Antibody replacements at the surface of a bacterial DNA repair protein

The surface covered by this binder is a patch of helices and loops on a bacterial methylated-DNA--protein-cysteine methyltransferase. It mixes basic, acidic and hydrophobic side chains. The binder is an antibody Fv, made of a heavy variable domain (VH) and a light one (VL).

Target sequence: MASPFTQKIIETIRAIPEGSVTTYGRVAALAGNRRGARQVARVLHTSSRTENLPWHRVINREGRISLGELQGYDEQKRLLQAEGVRFDETDRIDLERFGWPPFDPMVTGA

Starting design: VH: EVQLVESGGGLVQPGGSLRLSCAASGFDFSDAYMNWVRQAPGKGLEWVGQIETKSSGYTTHYAESVKGRFTISRDDSKNSLYLQMNSLKTEDTAVYYCARLGKPFQPEEGYWGQGTTVTVSS VL: DIVMTQTPLSLSVTPGQPASISCKSSQSLLNSLGLYALNWVLQKPGQSPQRLIYEVEDRDSGVPDRFSGSGSGTDFTLKISRVEAEDVGVYYCMQTLESITFGQGTKLEIK

Modelled complex:
């Protein structure tokens, strides 16, 4: 039914723990195609309801919600806040604190 | 089966008020962003506004043409959407549709009710 | 508000022939996720509107594959490969990027 890459994207998103976030690019990399961040966004768009995905736990690489006001920005923010995720004064999430997989300062990467 | 049934339309004079209702069934109403869209006689479609869900804090959005005069609300326990229209103008004459238009990351089938007619004239 | 401009506003087609409707937006409909917030809606005579296509090219359930959408940036197209009698009605493009707006509509008739 879904391609192998799409299935790995779904599995990766489903694995994001409560109270953690990750980025579109990190999901793509974990799913096996580091250039697939746009495809992650498409899978979230088409499959989040049917697969019951924690779509709110995926944000951009700047630590920000990518959705616009009419596209669910407030909903994503409230869902994350309810899980204990904090936004700073500029609506940015500290990816070192809340990022998944956990940040390891001995390993440099994207 | 999804159903959206609007009611409350009628004839009202300019400056008057009217309250529209929409009864929803056949889907998880409490998890859907709900919209009002209108169509003036012989004209195209015009979005009126949207109300989000409890998880967003019931955020509302309005077209500029109705901002300050119209208020959208919902009662999830009754699966109902409402449109309170105040300070009505003749330009508000239209068929008003209740609609589920979908949202990013949760694209749902689009559904529209049958519409209820509001006529504003003196 | 984003202005949506459709051409043509009226279209008369022999059954079995193709049809094409253009929609142009006053600004790019690309959202920050790299997806285009462009949809197509059909209102058949005497009926409520129904969505046909979302995100430029994705058909809703039950929509025949003779309907296809394409486009990017500010220019979008709905095509019907072989028009049938049941396709008559008014077609609207609809953007959902900002303050949802519709094109003026294109009335499709059978000649």
């Amino acid at each position: 039914m879904a391609s192998p890459f799409t299935q790995k994207i779904i599995e990766t998103i489903r694995a994001i723990p409560e109270g953690s976030v990750t980025t579109y690019g990190r999901v793509a990399a974990l799913a096996g195609n580091r250039r697939g961040a746009r495809q992650v966004a498409r899978v979230l768009h088409t499959s989040s309801r049917t697969e019951n995905l924690p779509w709110h736990r995926v944000i951009n690489r700047e630590g920000r919600i990518s959705l616009g006001e009419l596209q669910g920005y407030d909903e994503q923010k409230r869902l994350l806040q309810a899980e204990g995720v904090r936004f700073d004064e500029t609506d940015r999430i500290d990816l070192e604190r809340f990022g998944w997989p956990p940040f390891d300062p001995m390993v440099t990467g994207a | 089966e999804v159903q959206l049934v609007e009611s409350g339309g009628g004839l009202v004079q300019p400056g008057g008020s009217l309250r529209l209702s929409c009864a929803a069934s056949g889907f998880d109403f409490s998890d859907a962003y709900m919209n009002w869209v209108r169509q003036a006689p012989g004209k195209g479609l015009e979005w009126v506004g949207q109300i989000e869900t409890k998880s967003s804090g019931y955020t509302t959005h309005y077209a500029e043409s109705v901002k300050g005069r119209f208020t959208i609300s919902r009662d999830d326990s009754k699966n109902s959407l409402y449109l309170q229209m105040n300070s009505l103008k003749t330009e508000d004459t239209a068929v008003y549709y209740c609609a589920r238009l979908g949202k990013p990351f949760q694209p749902e089938e689009g559904y529209w009710g049958q519409g209820t007619t509001v006529t504003v004239s003196s | 508000d984003i202005v949506m401009t459709q051409t043509p506003l009226s279209l008369s087609v022999t059954p079995g022939q193709p049809a094409s409707i253009s929609c142009k937006s006053s600004q790019s409909l690309l959202n920050s996720l790299g997806l285009y917030a462009l949809n197509w809606v059909l209102q058949k005579p005497g009926q409520s509107p129904q969505r046909l296509i979302y995100e430029v090219e994705d058909r809703d359930s039950g929509v025949p594959d003779r309907f296809s959408g394409s486009g990017s940036g500010t220019d979008f197209t709905l095509k019907i490969s072989r028009v049938e009698a049941e396709d008559v009605g008014v077609y609207y493009c609809m953007q959902t990027l900002e303050s949802i707006t519709f094109g003026q509509g294109t009335k499709l008739e059978i000649k």

None of these binders has been made or tested, so all structures and binding effects are predictions. Numbering runs sequentially along each chain and follows no antibody scheme. Binder residues carry the prefix VH or VL, and unprefixed residues belong to the target. Each candidate is built from and compared with the template, the best design so far.

1. VH E52, in CDR-H2, lies close to the similarly charged D74. Is VH E52Q predicted to compromise binding?

Result: No, it strengthens predicted binding, and this candidate becomes the template. The glutamine hydrogen-bonds to the backbone of E69. A neutral amide probably suits this acidic stretch because it removes repulsion and supplies a hydrogen-bond donor.

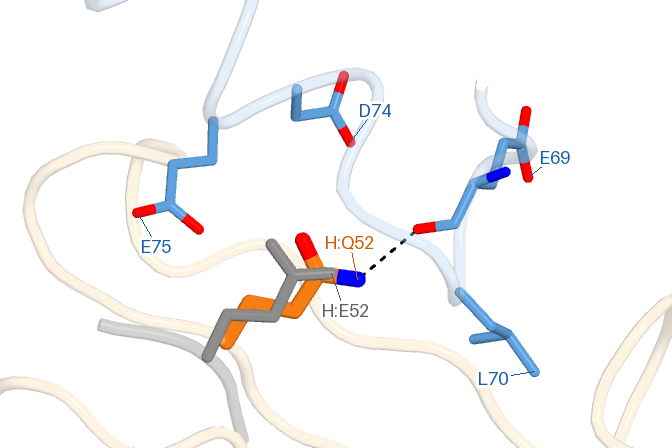
VH E52Q near E69, L70, D74 and E75, with the old side chain gray, the new one orange and target residues blue. The close-ups each come from a single predicted structure, whose polar contacts are dashed; the text goes by what most predictions agree on, which may be fewer bonds.

2. VL L35, in CDR-L1, rests against H45, while VL D58, in CDR-L2, forms a salt bridge with R42. Is VL L35E + VL D58E likely to make the binder stickier toward the target?

Result: No, it is predicted to be less sticky, and the template stays. VL E35 still meets H45, but VL E58 finds no lasting partner. Losing the salt bridge or putting charge at a packing position could each explain the decline.

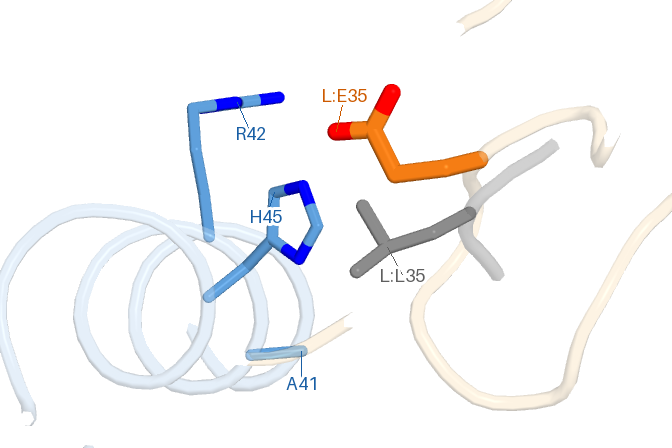
VL L35E beside target residues A41, R42 and H45.

3. VH S56 (CDR-H2) lies against D74 and E75. VH P107 (CDR-H3) contacts H45 and makes a backbone hydrogen bond with R49, and VL L97 (CDR-L3) grazes Q71. Is modelled complex formation favoured or disfavoured by VH S56W + VH P107S + VL L97N?

Result: Disfavoured, so none is kept. The tryptophan meets E75 and R78 but leaves D74, while the serine and asparagine only skim the target. Losing the proline's contacts is a plausible cost, though no replacement is tested alone.

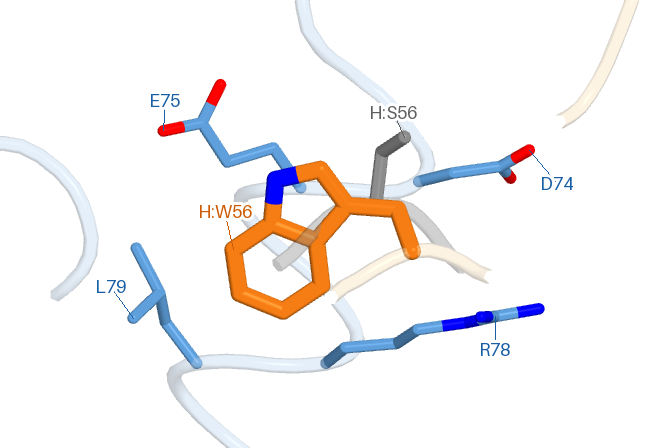
VH S56W with target residues D74, E75, R78 and L79.

4. VL A37, in CDR-L1, only just reaches Q71. What is the expected binding outcome of VL A37L relative to the template?

Result: Likely improved, and the leucine is carried forward. It packs against Q71, which also gains a hydrogen bond from VL N31. The longer side chain appears to fill space that alanine leaves empty.

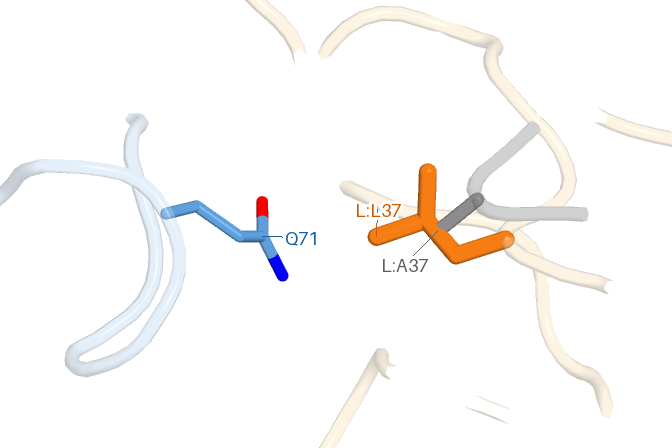
VL A37L next to the target's Q71.

5. VH P104, in CDR-H3, touches Q71 and makes a backbone hydrogen bond with H45. Is VH P104N predicted to compromise binding?

Result: No, predicted binding is about the same, and the template is retained. Asparagine keeps the Q71 contact without the bond to H45, suggesting that the proline ring is dispensable.

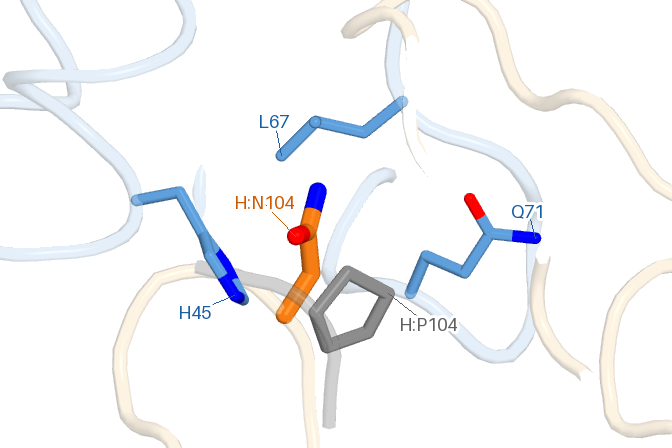
VH P104N among target residues H45, L67 and Q71.

6. VH S55, in CDR-H2, sits against E75 and hydrogen-bonds to it. Is VH S55T likely to make the binder stickier?

Result: No, binding is expected to be essentially unchanged, so serine stays. Threonine packs against E75 and L79 and makes a backbone hydrogen bond with R78, which may offset the lost bond to E75.

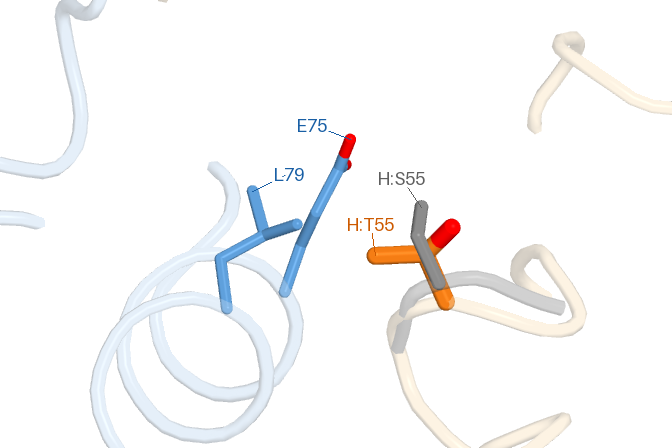
VH S55T beside the target's E75 and L79.

7. VL L35 leans on H45. Is modelled complex formation favoured or disfavoured by VL L35H?

Result: Disfavoured, and the template stands. Histidine still contacts H45, but the backbone hydrogen bond between VH P104 and H45 disappears. Together with candidate 2, this suggests that polar side chains suit this position less well than a hydrophobic one.

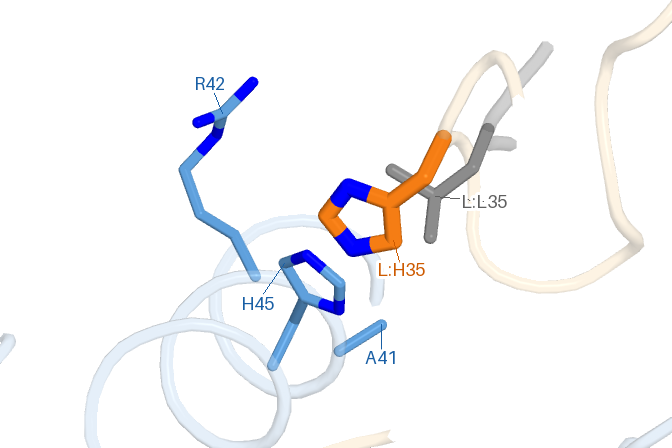
VL L35H with target residues A41, R42 and H45.

8. VH Q50 (CDR-H2) brushes L70, VH S56 contacts D74 and E75, and VL L33 (CDR-L1) nestles among Y24, A41 and L67. How is VH Q50V + VH S56N + VL L33R expected to bind relative to the template?

Result: Predicted binding is greatly impaired, and the candidate is dropped. The complex cannot be modelled reliably, so no contacts explain the loss. Arginine in a largely hydrophobic site is a reasonable suspect, but the other replacements may contribute.

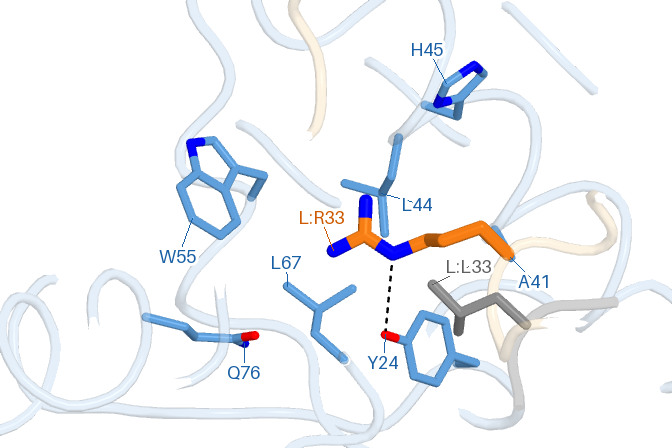
VL L33R with nearby target residues including Y24, A41 and L67.

9. VH D31, in CDR-H1, forms a salt bridge with R49 but also sits near the negative E75. Is VH D31E predicted to compromise binding?

Result: No, modelled binding is intact but no better, so aspartate remains. Glutamate stays near E75 and loses the salt bridge, which suggests that this particular pairing contributes little.

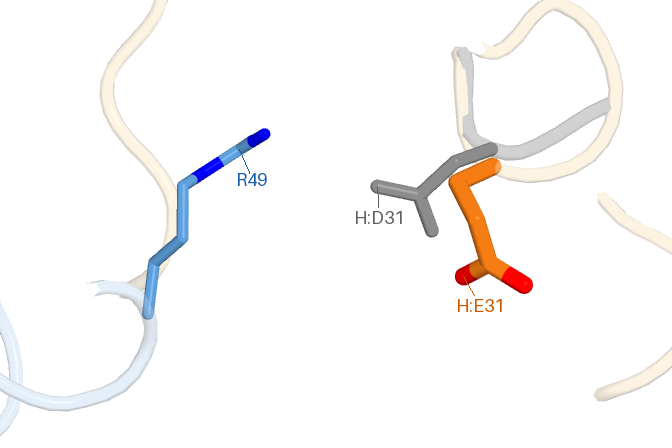
VH D31E and the target's R49.

10. VH S55 hydrogen-bonds to E75, and VH S56 rests on D74 and E75. Is VH S55A + VH S56P likely to make the binder stickier?

Result: No, it is expected to be less sticky, and neither replacement is adopted. Alanine makes only faint contact, while proline keeps the packing and adds a backbone hydrogen bond with R78. Elsewhere, VH T59 leaves D74 and VL N31 loses its bond to Q71. Reduced contact or a loop constrained by proline could be responsible.

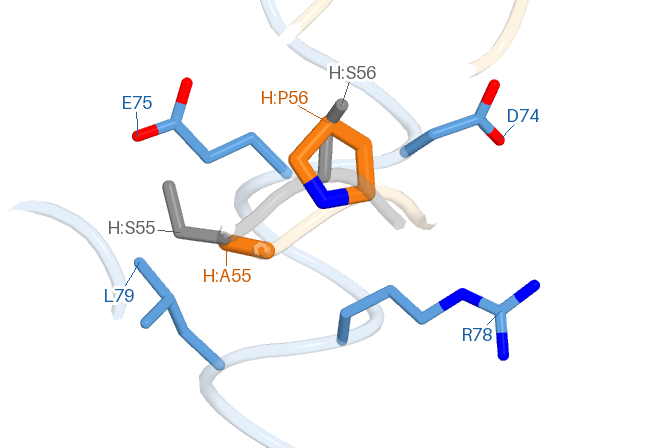
VH S55A + VH S56P near target residues D74, E75, R78 and L79.

11. VH Q52 hydrogen-bonds to the E69 backbone. In CDR-L3, VL L97 makes a backbone hydrogen bond with Q71, and VL I100 touches L70. Is modelled complex formation favoured or disfavoured by VH Q52L + VL L97P + VL I100L?

Result: Strongly disfavoured, and the template is unchanged. No dependable bound arrangement emerges, leaving the cause uncertain. Leucine cannot supply glutamine's side-chain hydrogen bond, and proline might distort CDR-L3.

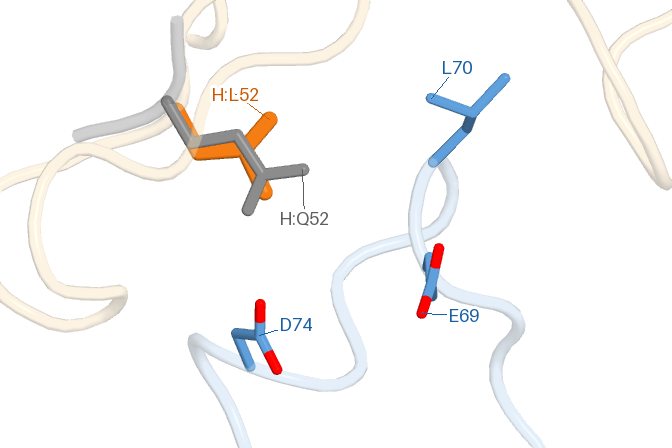
VH Q52L beside target residues E69, L70 and D74.

12. VL N31, in CDR-L1, hydrogen-bonds to Q71. What is the expected binding outcome of VL N31Y relative to the template?

Result: Likely impaired, so asparagine stays. Tyrosine lies against L67 and Q71, but the hydrogen bond is gone and VL I100 loses touch with L70. The added bulk apparently fails to make up for a small, well-placed polar group.

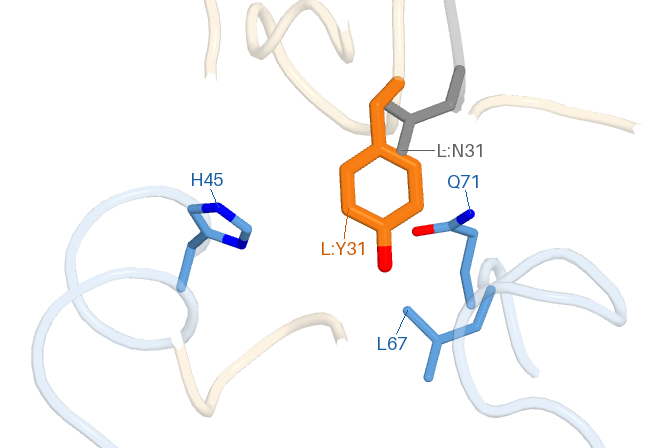
VL N31Y among target residues H45, L67 and Q71.

13. VH Q50 grazes L70, VH S55 hydrogen-bonds to E75, and VL L33 contacts Y24, A41 and L67. Is VH Q50F + VH S55H + VL L33M predicted to compromise binding?

Result: Yes, predicted binding is severely compromised, and the candidate is discarded. There is no trustworthy complex to inspect, though crowding by larger side chains is possible. Candidate 8 also replaces VH Q50 and VL L33, so either position may be sensitive.

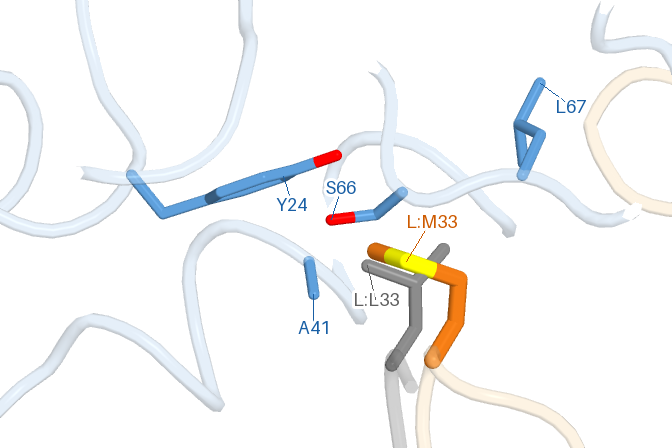
VL L33M with target residues Y24, A41, S66 and L67.

14. VH P104 contacts Q71 and has a backbone hydrogen bond with H45, against which VL L35 also rests. Is VH P104I + VL L35F likely to make the binder stickier?

Result: Yes, it is predicted to be stickier, and both replacements enter the template. Isoleucine preserves the proline's contacts, while phenylalanine spreads across A41, R42 and H45. VH F105 also gains contact with Y24. Broader coverage by a nonpolar ring is a plausible explanation, although neither replacement can be credited alone.

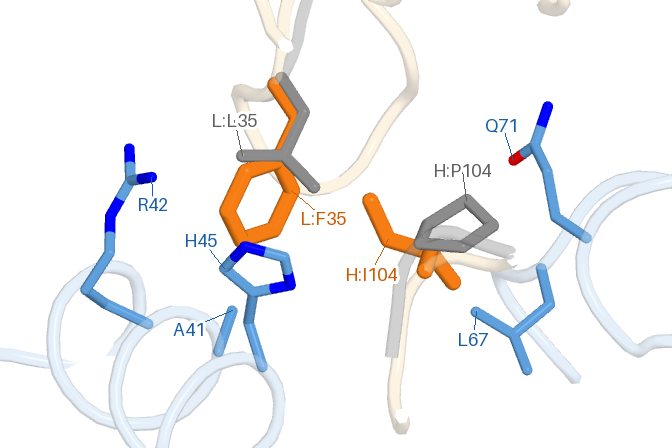
VH P104I + VL L35F near target residues A41, R42, H45, L67 and Q71.

15. VH Y33 (CDR-H1) contacts G72, VH S55 contacts R78 and L79, and both pack against and hydrogen-bond to E75. VH Q106 (CDR-H3) meets R49 through packing and a backbone hydrogen bond. Is modelled complex formation favoured or disfavoured by VH Y33F + VH S55G + VH Q106T?

Result: Disfavoured, so the template stays. Phenylalanine keeps only the G72 contact, and glycine only a backbone bond with R78. Threonine adds a hydrogen bond to R49, and VH T53 gains one to E75. These gains seem insufficient to offset the hydroxyl groups and packing lost around E75.

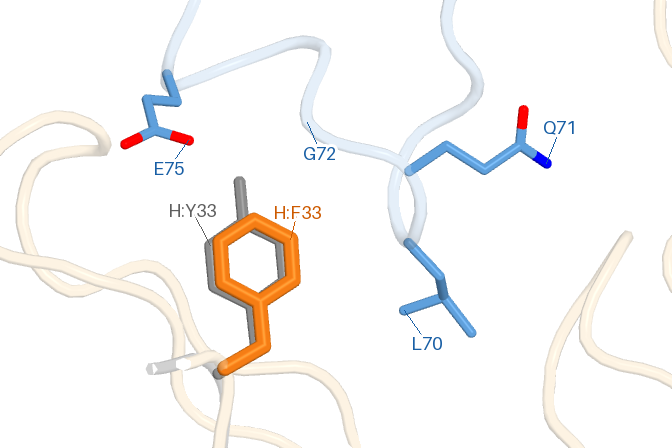
VH Y33F beside target residues L70, Q71, G72 and E75.

16. VH T53 (CDR-H2) scarcely reaches E75, VH S56 lies against D74 and E75, and VL S32 (CDR-L1) hydrogen-bonds to the S66 backbone. How is VH T53N + VH S56A + VL S32E expected to bind relative to the template?

Result: Likely better, and all three are carried forward. Asparagine hydrogen-bonds to E75 as VH S55 loses that bond, and alanine preserves the packing. Glutamate rests on S66 and hydrogen-bonds to both N60 and S66. Longer polar side chains may reach their partners better, but the contributions cannot be separated.

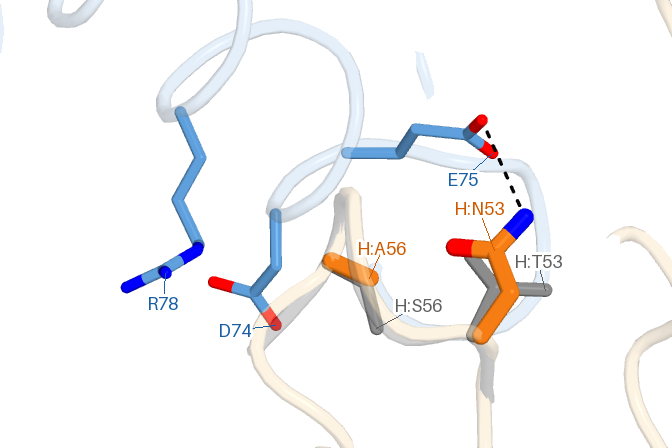
VH T53N + VH S56A with target residues D74, E75 and R78.

17. VH S55 now touches E75 and L79 and makes a backbone hydrogen bond with R78. Is VH S55P predicted to compromise binding?

Result: No, predicted binding is comparable, and the template keeps serine. Proline retains the packing without the R78 bond, while VH F105 gains contact with H45. As with threonine, preserved packing may explain the tolerance.

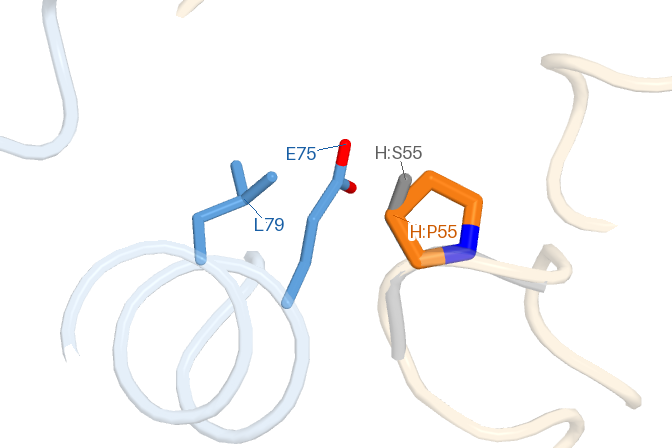
VH S55P next to the target's E75 and L79.

The best design overall is candidate 16, predicted to bind far better than the start. It carries VH E52Q + T53N + S56A + P104I and VL S32E + L35F + A37L.

Final design: VH: EVQLVESGGGLVQPGGSLRLSCAASGFDFSDAYMNWVRQAPGKGLEWVGQIQNKSAGYTTHYAESVKGRFTISRDDSKNSLYLQMNSLKTEDTAVYYCARLGKIFQPEEGYWGQGTTVTVSS VL: DIVMTQTPLSLSVTPGQPASISCKSSQSLLNELGFYLLNWVLQKPGQSPQRLIYEVEDRDSGVPDRFSGSGSGTDFTLKISRVEAEDVGVYYCMQTLESITFGQGTKLEIK

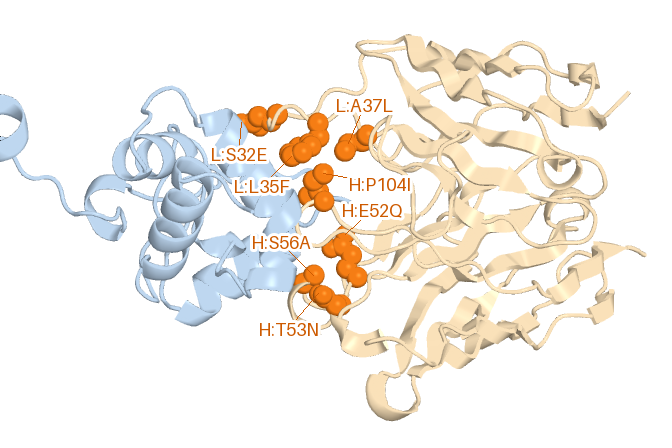
The final complex, with the target pale blue, the binder pale orange and side chains that differ from the start as orange spheres.

The predictions favour a binder with hydrophobic side chains on the target's packing surfaces. VH F105 covers Y24, L44, W55 and L67, and VL L33 meets Y24 and A41. A broad nonpolar side chain such as VL F35 suits A41, R42 and H45. VL L37 and VH I104 pack against Q71, while VH W47 and VL I100 meet L70.

Along the acidic stretch, the models favour neutral hydrogen-bond donors: VH Q52 for the E69 backbone, and VH Y33 and VH N53 for E75. Compact side chains suit VH positions 55 and 56. Elsewhere, VL N31 offers an amide to Q71, and VL E32 reaches N60 and S66. Opposite charges pair VH K103 with E75 and VH E108 with R49.

The predictions argue against negative charge beside D74, polar side chains at VL position 35 and a bulky ring at VL position 31. Less certainly, because the evidence comes from combined replacements, they discourage stripping donors from around E75, placing proline at VH position 56, or disturbing VH Q50 and VL L33 together.